# Annotating a nanobody design against a GTP-binding protein

The starting design is a 116-residue nanobody modelled against a GTP-binding protein from Chloroflexota, possibly a single domain of it. All structures and binding outcomes here come from prediction, not measurement.

Target: MEKNNSFQMKICVVGTFAVGKSSLVRRFVENRFDSHYVNTIGATIRQKKLIWDGLSINMNIWDMEDNTDVMHSSYLWEANAFLAVCDLSRLQTIPFLWSNIRQLQIHYPNVPVIVAGNKVDLVKQPRLPLPDDLQESVEAVVLTSAKTGENVYRLFSLMANKMVAPAAVSVY

Starting nanobody: QVQLVESGGGLVQPRGSLRLSCAASGFTISDYAISWYRQAPGKEREMVSTILMRLGQTNYSDSVKGRFTISRDNAKNTVYLHMNSLKPEDTAVYYCNALNPRNRPWGQGTQVTVSS

Modelled complex:
């Protein structure tokens, strides 16, 4: 029996301290008691298999540690997509998000960046301000709550879809 | 109009080879995942092989692995299915389709018949 019939997708998740990056990834995986994750120095790797339009896709999600110079880490190598996360309830995380996006695009210009504005459950009128150049250059922006689950599955499903049919996805 | 057209089917002897073509018009094939499917009489349509362009990866069903190879020619906007070591059970109508449902009706397919 072949165990390698799944496509492999590597996602690296970046974000500054306490934006809920790890909670977002755990909420998507949903199964805390499966041994589908690996801790390494500087990252936690979690896996989730998706069936997308009849394809089996194994998402390898690298949750990068907050306190390293992540942009120079070899853990970002071979990423198929980046997920950049900010906390919408803490305005100071937004400039760090902009900086992370710019650095990812400089170092990995051919890898799409998807943006999550997390913790929408804590703000009345959630909105993620992006400079015009970033709004045009990122692949998508999704507003999420790891606490309530809002848009979490949609976020990761969008990332998988970008690998299958990048021109066909509408973001609402 | 977005279209995928299958061609290259025919009658072959067992252990023979055949190359099917999936030519795209109205879109750039390198932006999509393309799959080959087949349907034998009285059976459900089954996936045979898929190429995911953005990941640079391919896969195959167990029944064809090691015998069939999926490939592409971006200059001709075409995906191929190279079929070797053909067996009578490979007899089917072969279809290609782009993954994600957007202007992707099934085409007429191309008949492959492996004589017994």

Numbering runs sequentially along each chain, not by an antibody scheme. The nanobody leans mainly on its second binding loop, CDR2. There T50 and L52 rest against target strand residues F7 and L55, while Q57 and N59 touch F7 and hydrogen-bond to the target backbone. Binder R54 and L55 reach M163 on a target helix. In CDR1, A33 makes a backbone hydrogen bond with target V164. In CDR3, L99 meets target L55, and the N100 backbone bonds to target D53.

Design 1. The CDR1 swaps D31S and S35Y rank lower than the start, which remains the current lead. D31 only grazes target V164 to P166, and S35 has no steady partner. Tyrosine may be too bulky here, but the variant cannot be placed reliably, leaving the cause open.

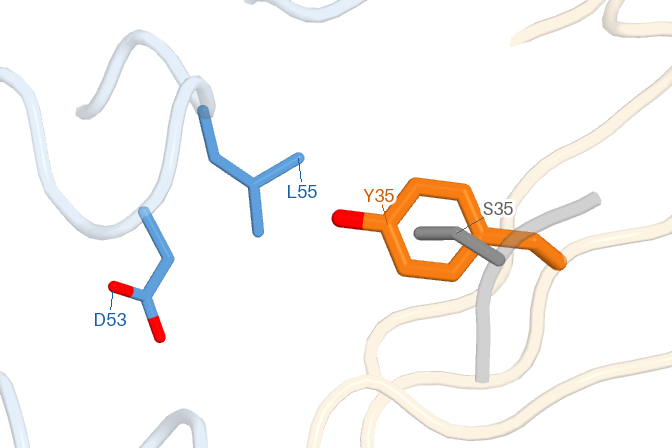
S35Y near target D53 and L55, with the old side chain gray, the new one orange and target residues blue. Only one of the repeated predictions is pictured each time, with dashes for its possible hydrogen bonds; some don't hold up in repeat predictions, and the text doesn't count them.

Design 2. With L52I in CDR2 and P101A in CDR3, predicted binding is stronger, and both swaps carry forward. Isoleucine keeps target F7 and L55 and adds V164, while alanine gives up proline's faint touch on target D53. Branching nearer the backbone may suit this hydrophobic patch, although either swap could contribute.

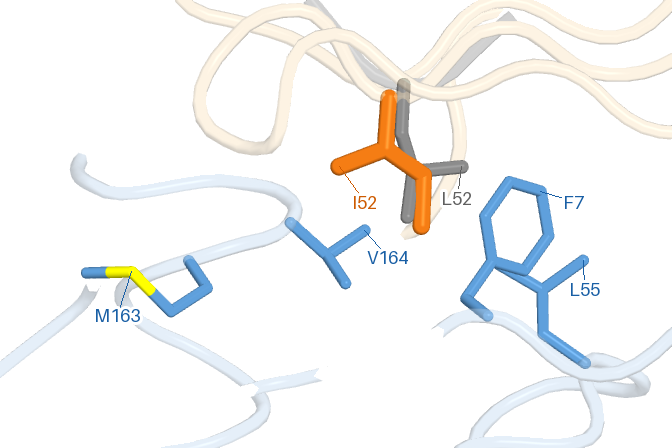
L52I among target F7, L55, M163 and V164.

Design 3. Combining F27Y, L55K and R102K, one per loop, ranks far lower. In the current lead, F27 and R102 contact target V169 and A168 respectively, and binder L55 lies against target M9, N80 and M163. No dependable pose emerges. A charge between two methionines is a plausible cost, but is not tested alone.

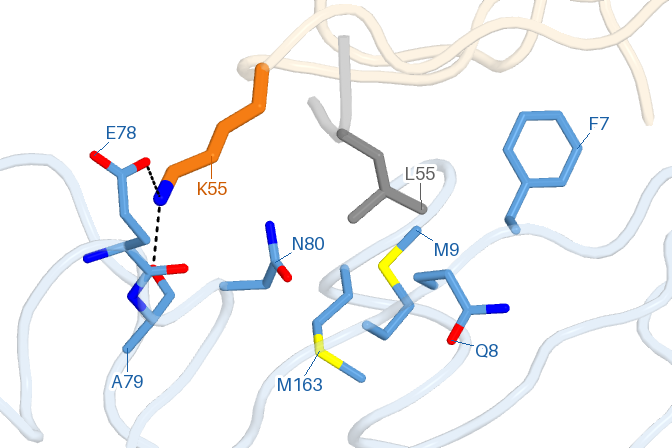
Binder L55K near target M9, N80 and M163.

Design 4. I52K alone makes predicted binding far weaker. Isoleucine sits among target F7, L55 and V164, whereas the lysine variant finds no convincing placement. These nonpolar neighbours probably cannot compensate for stripping water from a charged group.

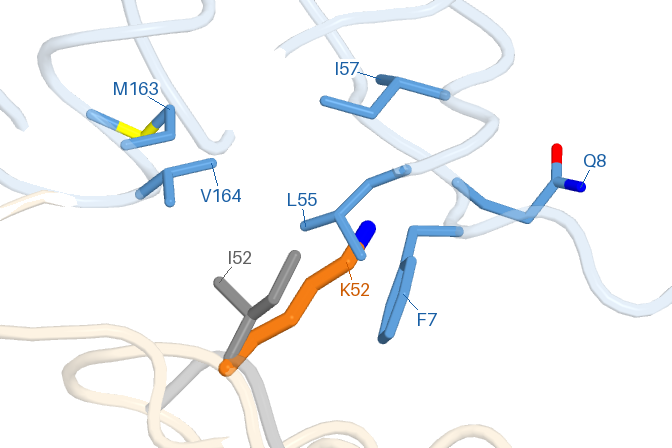
I52K laid onto the earlier design's pose, beside target F7, L55 and V164.

Design 5. Y32K in CDR1 ranks higher and becomes the current lead. Tyrosine skims target V164, A165, A167 and V169, and lysine just as lightly skims V164, P166 and A168. Binder I52 also loses contact with target L55. Lysine appears acceptable at this edge, but the contacts do not explain the gain.

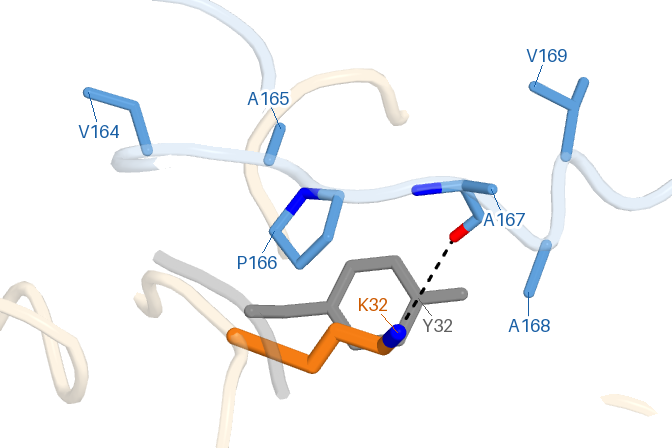
Y32K alongside target residues V164 to V169.

Design 6. Predicted binding is weaker with N59T in CDR2 and R104E in CDR3. Threonine keeps target F7 but loses asparagine's hydrogen bond to the target N5 backbone, perhaps because it is too short. Binder K65 also loses its bond to N5. Meanwhile, R104E reverses a charge and drops a glancing contact with target Y172, so the cost may be shared.

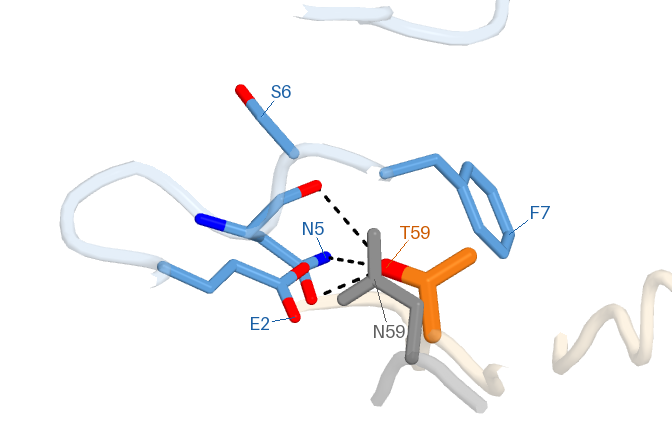
N59T near target N5, S6 and F7.

Design 7. Together, I52M, Q57L and N103L rank far lower. Beforehand, I52 contacts target F7 and V164, Q57 bonds to the target Q8 backbone, and N103 in CDR3 meets target Y172. Leucine side chains cannot hydrogen-bond, which may matter at 57, but the new pose is too uncertain to tell.

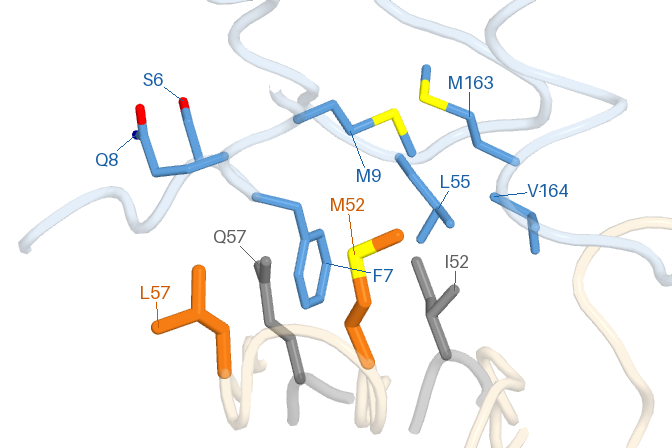
I52M and Q57L near target F7, Q8, L55 and V164.

Design 8. R102Q in CDR3 leaves predicted binding about the same and is not kept. Arginine forms a salt bridge with target D53, while neutral glutamine has no lasting contact. That bridge seems to add little, possibly because water competes for both charges.

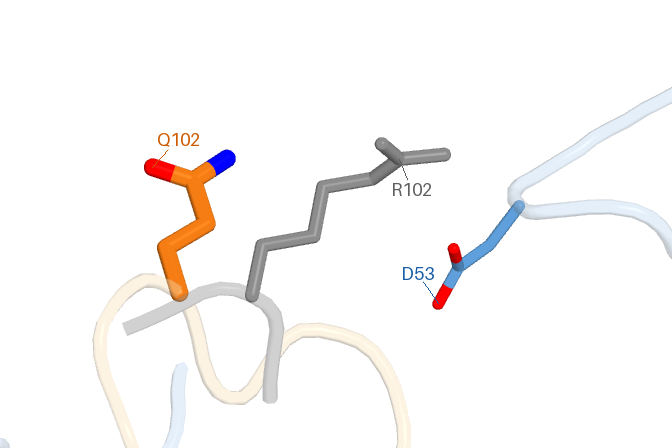
R102Q beside target D53.

Design 9. Pairing D31S in CDR1 with T58A in CDR2 ranks lower. Position 31 still rests on target P166, and 58 still brushes target F7. The nanobody shifts, bringing its K32 against P166, but nothing in these contacts clearly accounts for the drop.

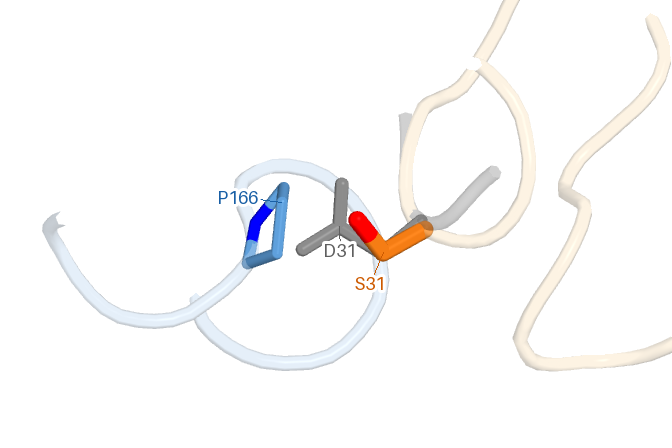
D31S beside target P166.

Design 10. T58W, joined by R104F and P105I in CDR3, gives weaker predicted binding. In a shifted pose, W58 lies against target M1 and E2 and makes backbone hydrogen bonds with M1 and K3. However, binder K65 loses target N5, N100 loses target A165, and positions 104 and 105 leave target Y172. New contacts with a probably flexible chain end may be a poor trade.

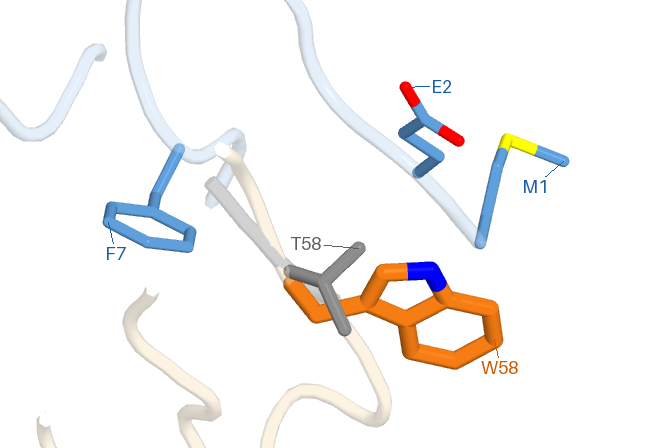
T58W near target M1, E2 and F7.

Design 11. On its own, I52M ranks lower. Methionine retains target F7 and V164 and also reaches target L55 and I57, so touching more residues is no guarantee of improvement. Its flexible chain may cost more to hold still than compact isoleucine does. The larger fall in design 7 suggests that the other swaps there add a penalty.

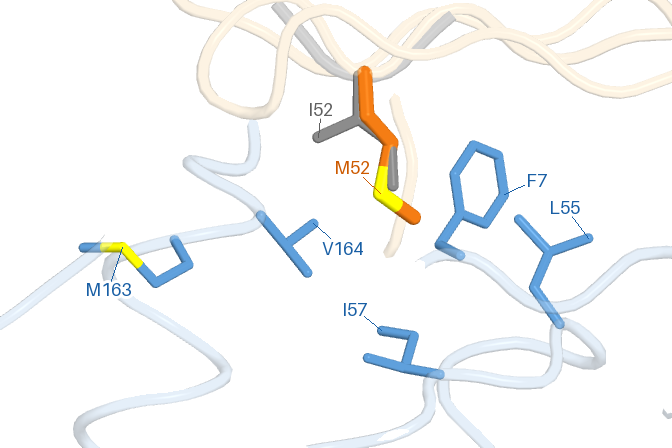
I52M among target F7, L55, I57 and V164.

Design 12. Predicted binding is far weaker after K32Y, R54W and L99Y. The first swap undoes design 5. The others put large rings where R54 bonds to the target K162 backbone and L99 fits against target L55 and V164. Crowding is a reasonable guess, though there is no trustworthy pose to check.

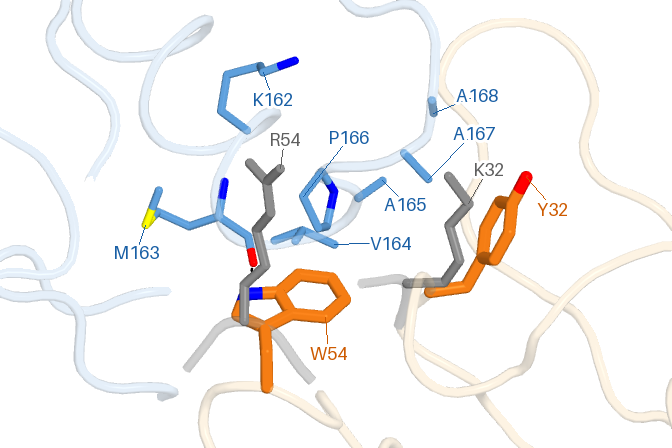
R54W and K32Y alongside target residues K162 to A168.

Design 13. N103Y ranks about level with the current lead, which stays in place. This CDR3 position trades target Y172 for V171, and binder V2 picks up target V169. The target's tail seems to accept either arrangement.

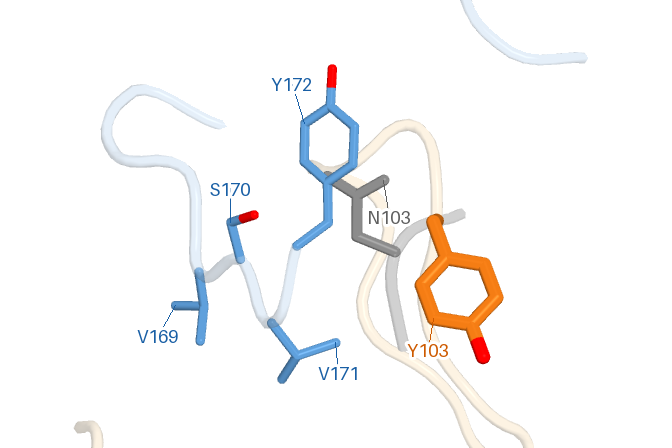
N103Y near target V169, V171 and Y172.

Design 14. With L55A and Q57K in CDR2 and A101G in CDR3, predicted binding is stronger, and all three enter the current lead. A55 keeps target M9 but releases N80. K57 preserves the target F7 contact and Q8 backbone bond and adds M9, perhaps using room that leucine vacates. Position 101 still has no steady partner. Elsewhere, binder R104 gains a salt bridge with target D53, while A33 and R54 lose packing against the target helix. No single swap can take the credit.

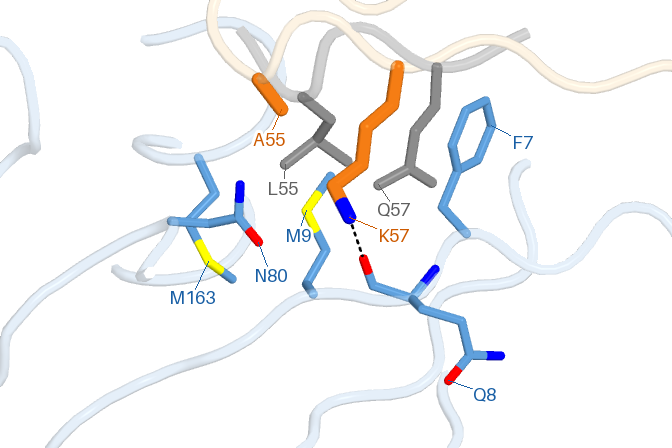
Binder Q57K and L55A near target F7, Q8, M9 and N80.

Design 15. The set A33P, K57G and R104N ranks far lower. Glycine removes the side chain spanning target F7, Q8 and M9, and asparagine removes the charge paired with target D53. Proline restricts the CDR1 backbone near target V164. Any of these could hurt, and the modelled placement is too doubtful to separate them.

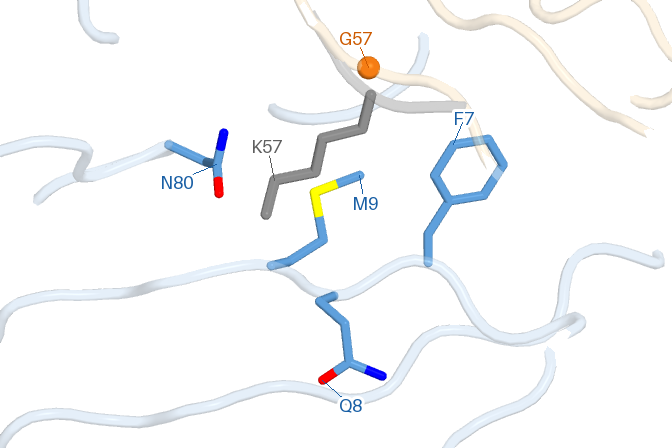
K57G near target F7, Q8 and M9.

Design 16. S35G and A55L make predicted binding far weaker. Position 35 remains without a steady contact, and binder L55 adds target M163. However, K57 loses target M9, and N100 loses target W52 and its bond to the A165 backbone. Since leucine serves in earlier leads, it may compete specifically with K57, or glycine may loosen the support beneath the loops.

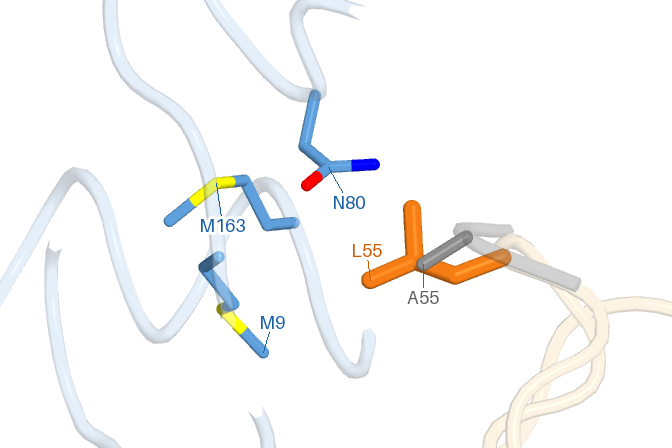
Binder A55L near target M9, N80 and M163.

The best overall is design 14, which ranks far higher than the start and has a confidently predicted interface. It carries Y32K, L52I, L55A, Q57K and P101G.

Final nanobody: QVQLVESGGGLVQPRGSLRLSCAASGFTISDKAISWYRQAPGKEREMVSTIIMRAGKTNYSDSVKGRFTISRDNAKNTVYLHMNSLKPEDTAVYYCNALNGRNRPWGQGTQVTVSS

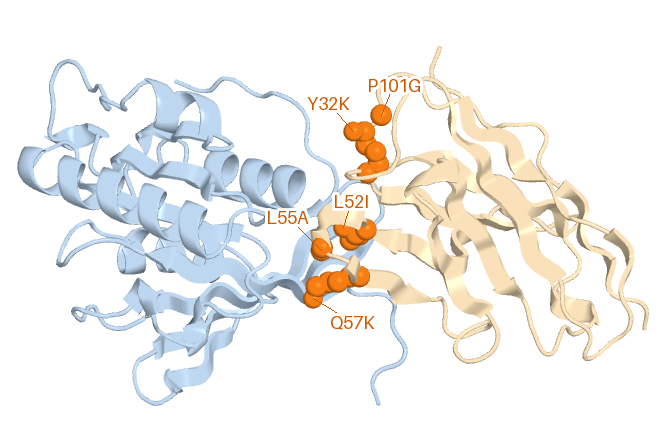
The final complex, with the target pale blue, the binder pale orange and side chains that differ from the start as orange spheres.

The predictions favor a binder that covers the hydrophobic surface of target F7, M9, L55 and V164, here using M47, T50, I52 and L99. Position 52 gives the clearest lesson: compact, branched isoleucine outranks methionine and far outranks lysine. A small residue at 55 beside a long hydrogen-bond donor at 57 is favored as part of a combination, and lysine outranks tyrosine at the peripheral position 32.

Around that centre, the favored design bonds to the target backbone through R54, K57, N59 and N100, and pairs R54 and R104 with target E139 and D53 respectively. The predictions argue against charge at 52 and, less surely because those swaps come in groups, against large rings at 54 and 99 or shorter side chains at 57 and 59.